Researcher: The target is a lipoyl-binding domain-containing protein from Archaeoglobales: MTVLRVLNHMEFEAEIDTDVGDIVKTGDVIALVTSIREEEPEYIRYMSDLEREEIRKYLPDIFRAKRVVRCVSLCTSDLKDVRKAPKVGDKVEKLEDDEIRKIHYDGELRIPYLIPLLNKTDISTVRSLILKIMELIPEERDLLEIILSEIEYNRMRGVEL

The starting design is an 80-residue minibinder: MKVVLVDYSPDGKGSMFDVIMDAALEAAEEHGLEDDEEVVVQIKRGDKWYEFLLRVSEDDDDPSFDGLRIRPIEPEEVEQ

This is the structural model for those sequences.
Amino acid sequence: MTVLRVLNHMEFEAEIDTDVGDIVKTGDVIALVTSIREEEPEYIRYMSDLEREEIRKYLPDIFRAKRVVRCVSLCTSDLKDVRKAPKVGDKVEKLEDDEIRKIHYDGELRIPYLIPLLNKTDISTVRSLILKIMELIPEERDLLEIILSEIEYNRMRGVEL
Amino acid sequence: MKVVLVDYSPDGKGSMFDVIMDAALEAAEEHGLEDDEEVVVQIKRGDKWYEFLLRVSEDDDDPSFDGLRIRPIEPEEVEQ
């Protein structure tokens, strides 16, 4: 499983079997999966419509789309801002629940990327991530619910008079 | 380490995080904080107190903060 494309210093795409809300690691970069799409193999783009119809009928497996995920970088392994994008071809792996918990909890709640992420990414992404952290760190549920309510407050701001 | 006491009221001044960021930036400017120096923001929300530890992270363009740690605190822990 590898990095397929680098979109900017904060975003990359990878081929990996993960879901939205999963956390991945590539080298020193910790990132959040924010979206998923199916992508046709590159060679399909060079086929005519007639060729595609013929091949689909007899060899449908070659049209099997690959799962591509979009990732937003959160922090480095040492909990600092990400300054360098990963490289195309770099290994990507999914973090397991206890790895994710250890990043965010050492007796105190740590979300080193929280304030920067609120400024750089849509609120739904941040909300999804906080919900995941709350599942993994139930001891800090009250504090994490406060964080969630602040995110919801921001969404409602400007809706009222 | 610098300590900033903030009594948050959600009366249309923006989110709690906006208040924390503004207080941290004011403290960083007032005390001339440099990269890797810390600001502690103590904020009351409702009848409870919380402590946010922020670390100055300077970019070419603007100062920002990382290294966020969050914990509940007792009123006795609030800086006088």
């Amino acid at each position: 499983m590898t990095v397929l494309r680098v979109l900017n210093h904060m975003e990359f795409e990878a081929e990996i079997d993960t879901d939205v809300g999963d956390i991945v690691k590539t080298g020193d970069v910790i990132a959040l999966v924010t979206s998923i799409r199916e992508e046709e193999p590159e060679y399909i783009r060079y086929m005519s419509d007639l060729e595609r119809e013929e091949i689909r009928k007899y060899l449908p497996d070659i049209f099997r789309a690959k799962r591509v995920v979009r990732c937003v970088s959160l922090c480095t392994s040492d909990l600092k801002d990400v300054r360098k994008a990963p490289k195309v071809g770099d290994k990507v792996e999914k973090l397991e629940d206890d790895e994710i918990r250890k990043i965010h909890y050492d007796g105190e709640l740590r979300i080193p990327y929280l304030i920067p992420l609120l400024n750089k990414t849509d609120i739904s992404t941040v909300r999804s991530l906080i919900l995941k952290i709350m599942e993994l760190i139930p001891e800090e549920r009250d504090l994490l619910e406060i964080i969630l309510s602040e995110i919801e407050y921001n969404r409602m701001r400007g809706v009222e008079l | 380490m610098k300590v900033v006491l903030v009594d948050y009221s959600p009366d249309g001044k923006g989110s709690m995080f906006d208040v924390i960021m503004d207080a941290a930036l004011e403290a960083a400017e007032e005390h001339g904080l440099e990269d890797d120096e810390e600001v502690v923001v103590q904020i009351k929300r409702g009848d409870k107190w919380y402590e946010f530890l922020l670390r100055v992270s300077e970019d070419d363009d603007d100062p920002s903060f990382d290294g966020l740690r969050i914990r509940p605190i007792e009123p006795e822990e609030v800086e006088q």

Where do they meet?

Modeller: Binder strand 4 pairs with the target loop around L109 and I111, while helix 1 and strands 2 and 3 meet the target helices bearing L114, I115, I146 and E150. Every structure and effect here comes from computed predictions and their comparison, not from measurement.

Researcher: Binder M16, in helix 1, contacts target E150, and R69, in strand 4, forms salt bridges with target D106 and E108. Assume M16K+R69K is introduced. Is binding predicted to drop?

Modeller: Yes, sharply. No reliable bound arrangement emerges, so contacts cannot tell us which replacement matters. The starting design remains the running best.

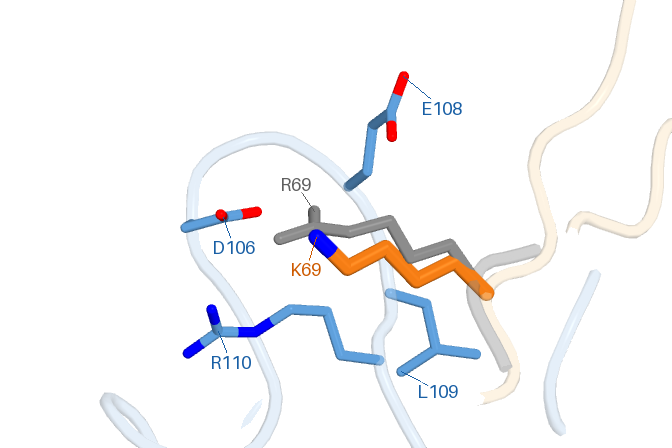
R69K laid onto the earlier pose, with the old side chain gray, the new one orange, and target D106, E108, L109 and R110 blue. Throughout, dashed lines are the polar contacts of just the one model drawn; some don't hold up in repeat predictions, and the text doesn't count them.

Researcher: Binder Y8, in strand 1, grazes target E150, and loop residue G14 grazes target Y153 and R157. Up, down or flat: where does Y8L+G14L take predicted binding?

Modeller: Flat. L8 has no lasting contact and L14 only brushes Y153, so apparently neither buries much surface. Neither is kept.

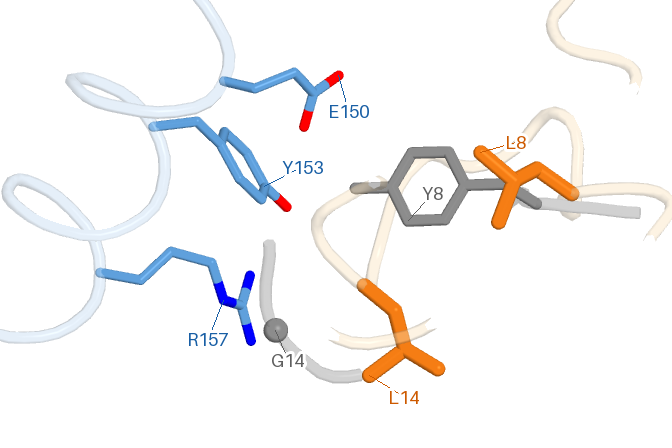
Y8L+G14L with target E150, Y153 and R157.

Researcher: Binder M21, in helix 1, rests on target I115, and D59, in strand 3, pairs with target R83. Does M21E+D59L weaken or strengthen predicted binding?

Modeller: It strengthens it greatly, making this mutant the running best. E21 still meets I115 and hydrogen-bonds to target N119, L59 lies against R83, and binder Y8 gains a hydrogen bond to target E150. The new polar contacts may help, but neither replacement is isolated.

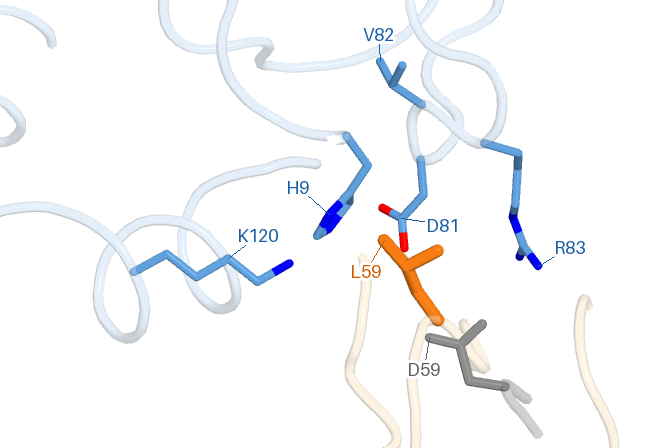
D59L with target H9, D81, V82, R83 and K120.

Researcher: Binder G14 skims target Y153 and N154, while F17, in helix 1, nestles among target L114, L118, I147 and E150. For G14M+F17A, which way is binding predicted to move?

Modeller: Steeply downward, so both are dropped. The binder sits differently, with A17 against target I146 and M14 lacking a steady partner. Removing the aromatic ring probably empties a hydrophobic pocket, though G14M may contribute.

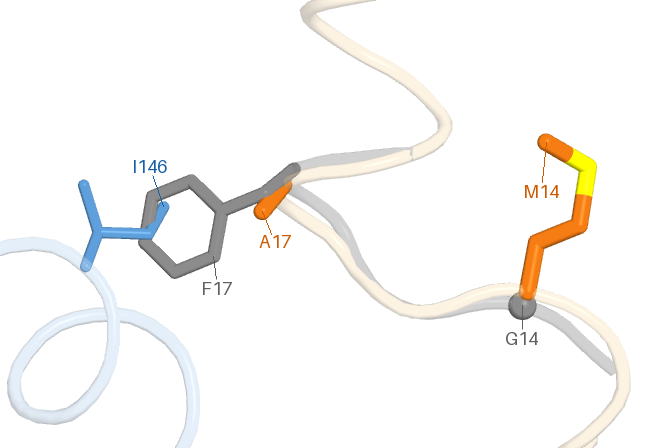
G14M+F17A with target I146, the old binder laid onto the new pose.

Researcher: Binder G67, in strand 4, makes backbone hydrogen bonds with target I111 and P112. With G67I, is binding expected to fall?

Modeller: No, it's expected to rise, and this becomes the running best. Isoleucine preserves those bonds and reaches target L114 and I115, probably covering hydrophobic surface that glycine leaves open.

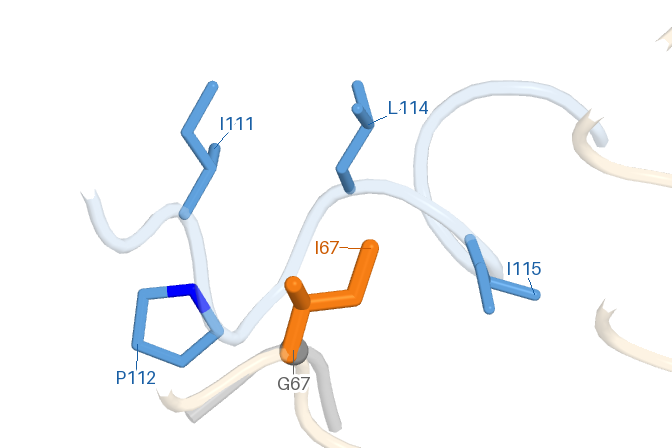
G67I with target I111, P112, L114 and I115.

Researcher: Binder Y8 now hydrogen-bonds to target E150, and E58, in strand 3, hardly reaches target R83. Is predicted binding up, down or flat for Y8L+E58I?

Modeller: Flat, so the running best stands. L8 loses E150 and I58 only brushes R83. The tyrosine's bond seems dispensable, or is offset by gains such as binder S64 bonding to target D81.

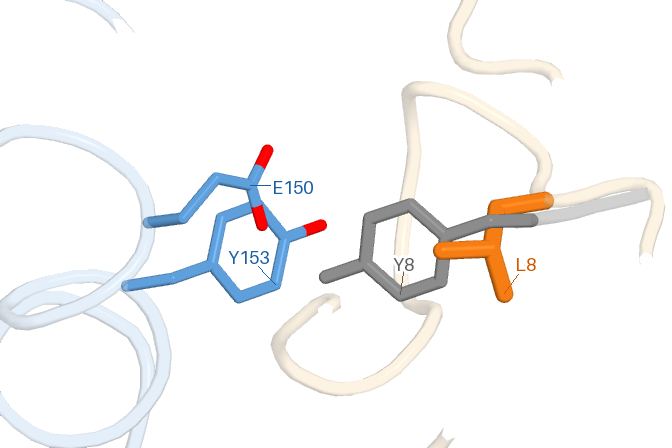
Y8L with target E150 and Y153.

Researcher: Binder E58 still grazes target R83, and D66, in strand 4, leans on target P112. Does E58I+D66M weaken or strengthen modelled binding?

Modeller: It strengthens it, and both replacements carry forward. I58 stays marginal, M66 spans target K80, D81 and P112, and binder S57 gains contacts with D81 and R83. Trading a negative charge near D81 for a flexible nonpolar chain plausibly helps, although D66M is not tested alone.

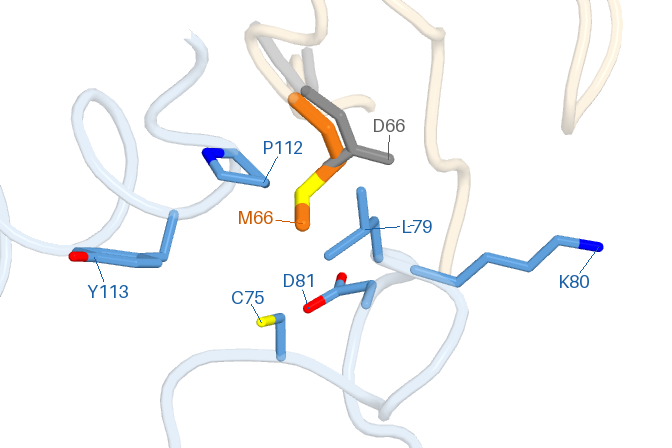
D66M with target C75, L79, K80, D81, P112 and Y113.

Researcher: Binder L59 now just skims target H9, and R71, in strand 4, forms a salt bridge with target E108. In which direction does L59S+R71K shift predicted binding?

Modeller: Neither, and the mutant is set aside. S59 has no stable contact, while K71 retains the bridge, suggesting either positive side chain serves.

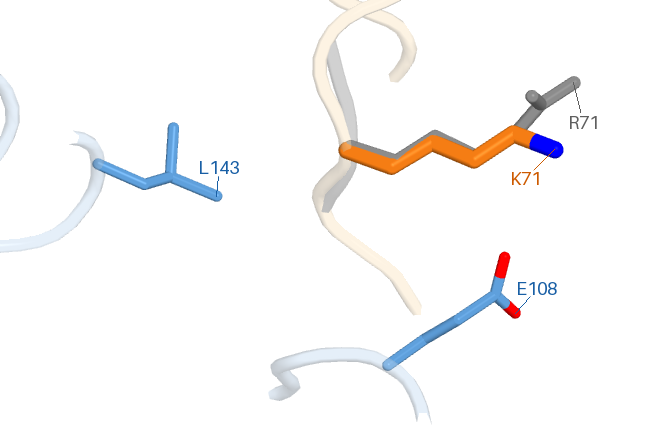
R71K with target E108 and L143.

Researcher: Binder loop residue D11 brushes target Y153. Binder I70, in strand 4, bonds to the backbone of target L109 and sits against L109 and L143. Suppose D11L+I70Q is introduced. Does predicted binding drop?

Modeller: Yes, so neither is kept. L11 makes no regular contact; Q70 holds L109 but loses L143, and binder I67 loses its backbone bond to target I111. A polar amide probably suits this leucine patch poorly, though D11L could share responsibility.

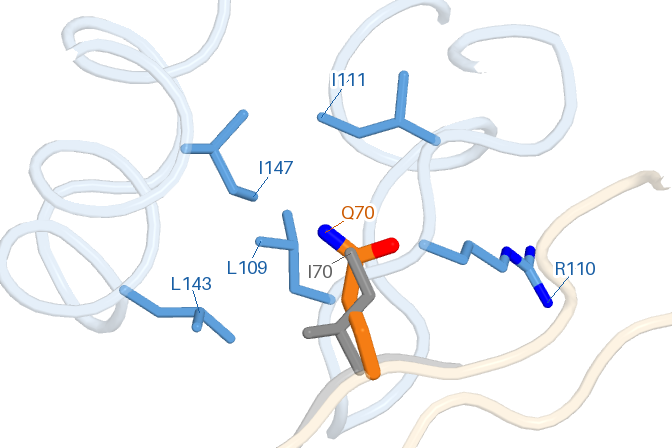
I70Q with target L109, R110, I111, L143 and I147.

Researcher: Binder S64, in strand 4, lightly touches target D81 and P116. Up, down or flat for predicted binding with S64H?

Modeller: Flat, so serine stays. Histidine presses against both and hydrogen-bonds to D81, but binder R55 stops packing against target K80, perhaps cancelling the gain.

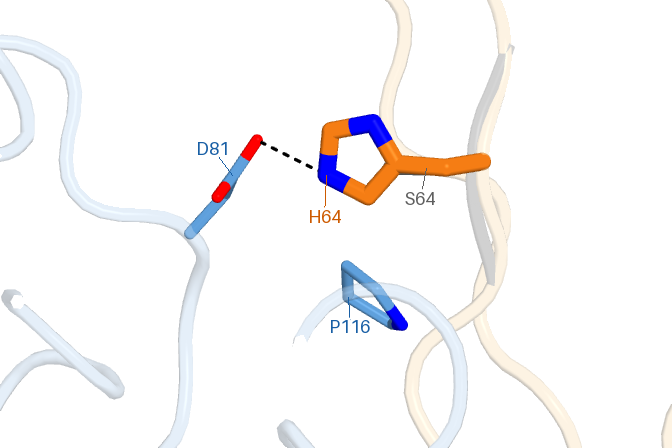
S64H with target D81 and P116.

Researcher: Binder S15, just before helix 1, rests against target Y153 and N154. Is S15G expected to weaken or strengthen binding?

Modeller: Neither; the prediction is steady, and S15 remains. Glycine only grazes those residues and target E150, so the serine's packing seems to add little.

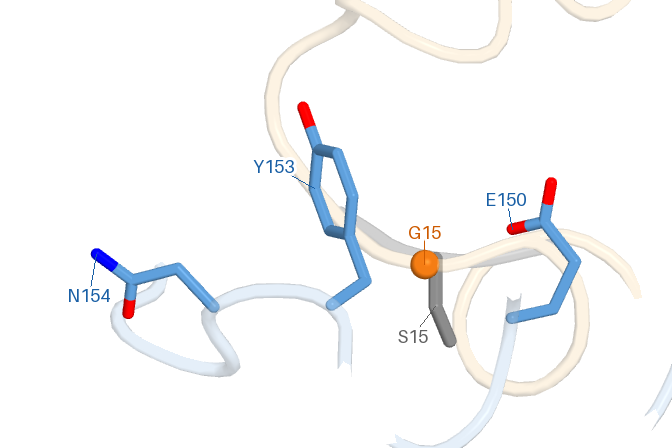
S15G with target E150, Y153 and N154.

Researcher: Binder loop residue D35 forms a salt bridge with target R83. What is the direction of any predicted binding change for D35Y?

Modeller: Downward, so aspartate stays. Tyrosine finds no steady partner, and the neighbouring bridge from binder D36 to target K80 also disappears. Charge pairing appears to matter along this loop.

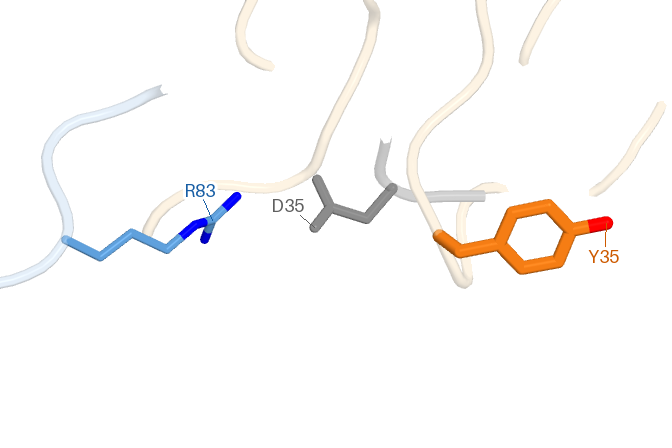
D35Y with target R83.

Researcher: Binder R55, in strand 3, hydrogen-bonds to target L79's backbone and lies along K80. Binder F65, in strand 4, skims target P112, I115 and P116. Given R55D+F65L, is binding predicted to fall?

Modeller: Yes, and both are discarded. D55 forms a salt bridge with K80 and L65 keeps the light contacts, but the L79 bond and binder D36's bridge to K80 vanish. D55 may merely compete for that lysine, though F65L's share is unknown.

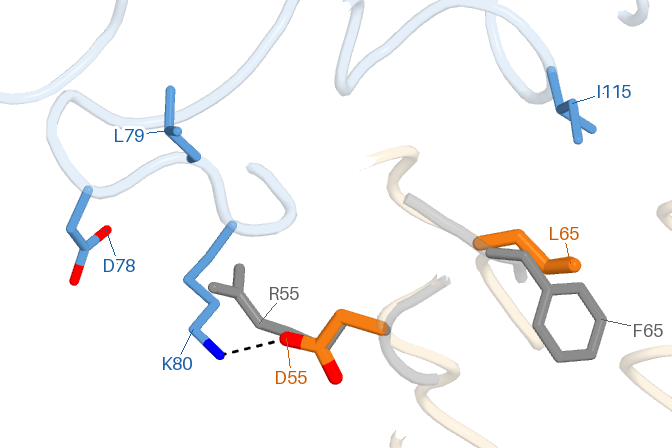
R55D+F65L with target D78, L79, K80 and I115.

Researcher: Binder L59 scarcely reaches target H9. Does L59Y leave modelled binding up, down or flat?

Modeller: Flat, so leucine stays. Tyrosine lies against target R83 and hydrogen-bonds to its backbone. With serine also level in L59S+R71K, this position seems tolerant.

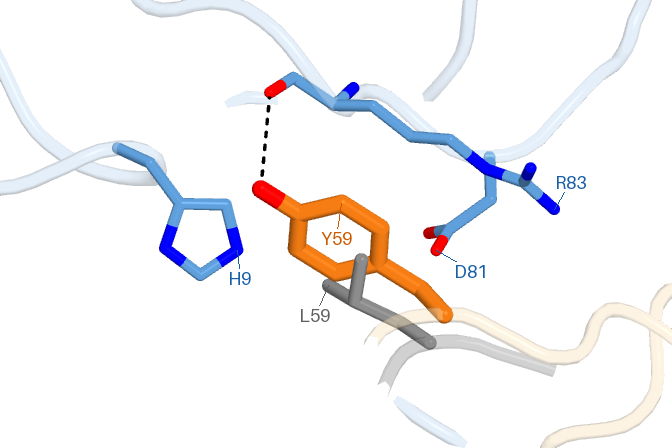
L59Y with target H9, D81 and R83.

Researcher: Binder I67 has backbone bonds to target I111 and P112 and covers L114 and I115. Does I67F weaken or strengthen predicted binding?

Modeller: It weakens it, so isoleucine remains. Phenylalanine keeps those contacts, but binder F17 loses target L118 and binder E21 loses target I115. The bulkier ring may displace its neighbours.

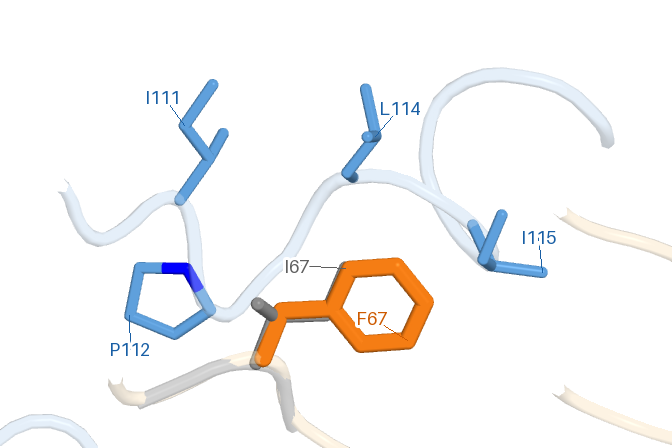
I67F with target I111, P112, L114 and I115.

Researcher: Binder I20, in helix 1, grazes target I115, and M66 contacts target K80, D81 and P112. Which way does predicted binding go with I20S+M66L?

Modeller: Downward, so neither is adopted. L66 keeps the same partners, while S20 has no lasting contact. Binder R45, R55 and I70 each lose some packing. Serine might loosen the helix, or leucine fit less well; the contacts don't settle it.

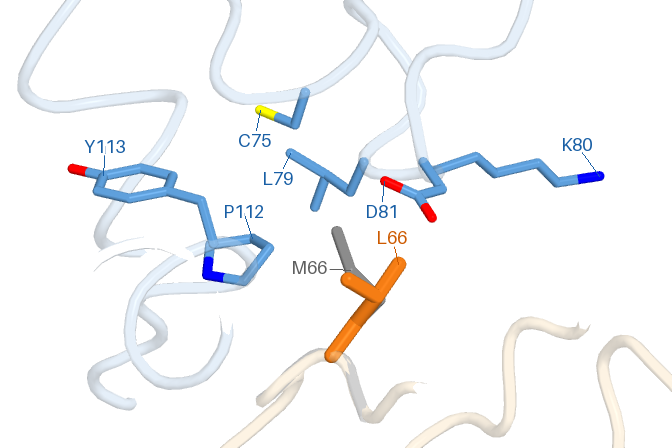
M66L with target C75, L79, K80, D81, P112 and Y113.

Researcher: Which design is best overall?

Modeller: The one carrying M21E+E58I+D59L+D66M+G67I, predicted to bind far better than the start, with a confidently modelled interface: MKVVLVDYSPDGKGSMFDVIEDAALEAAEEHGLEDDEEVVVQIKRGDKWYEFLLRVSILDDDPSFMILRIRPIEPEEVEQ

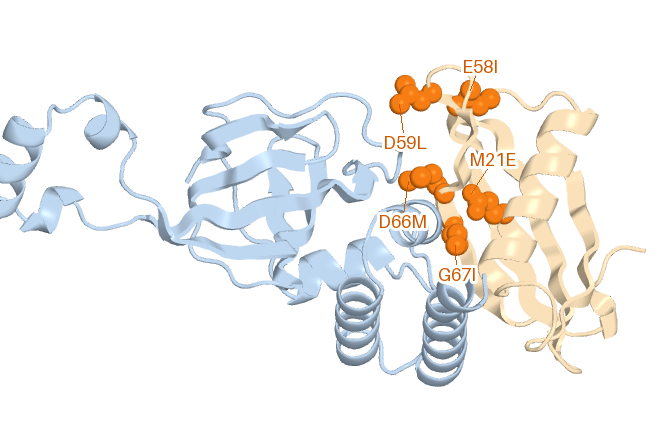
The final complex, target pale blue and binder pale orange, with side chains that differ from the start as orange spheres.

Researcher: What does this target want from a binder?

Modeller: The predictions favor a strand whose backbone pairs with target L109, I111 and P112, surrounded by fitted hydrophobic side chains. On the binder, that means isoleucine at 67 and, judging from paired replacements, isoleucine at 70, methionine at 66 and an aromatic ring at 17.

Around that core, they favor acidic binder residues at 35 and 36 facing target R83 and K80, arginine at 55 reaching target L79, and positive charges at 69 and 71 facing target E108. The best model also retains binder E21 on target I115, and binder M16 and R45 on target E150.

They argue against an oversized ring at binder position 67 or losing the acid at 35 and, less certainly, against shrinking 17, making 20 or 70 polar, reversing the charge at 55, or combining lysines at 16 and 69. Extra hydrogen bonds at 59 or 64 bring no predicted gain.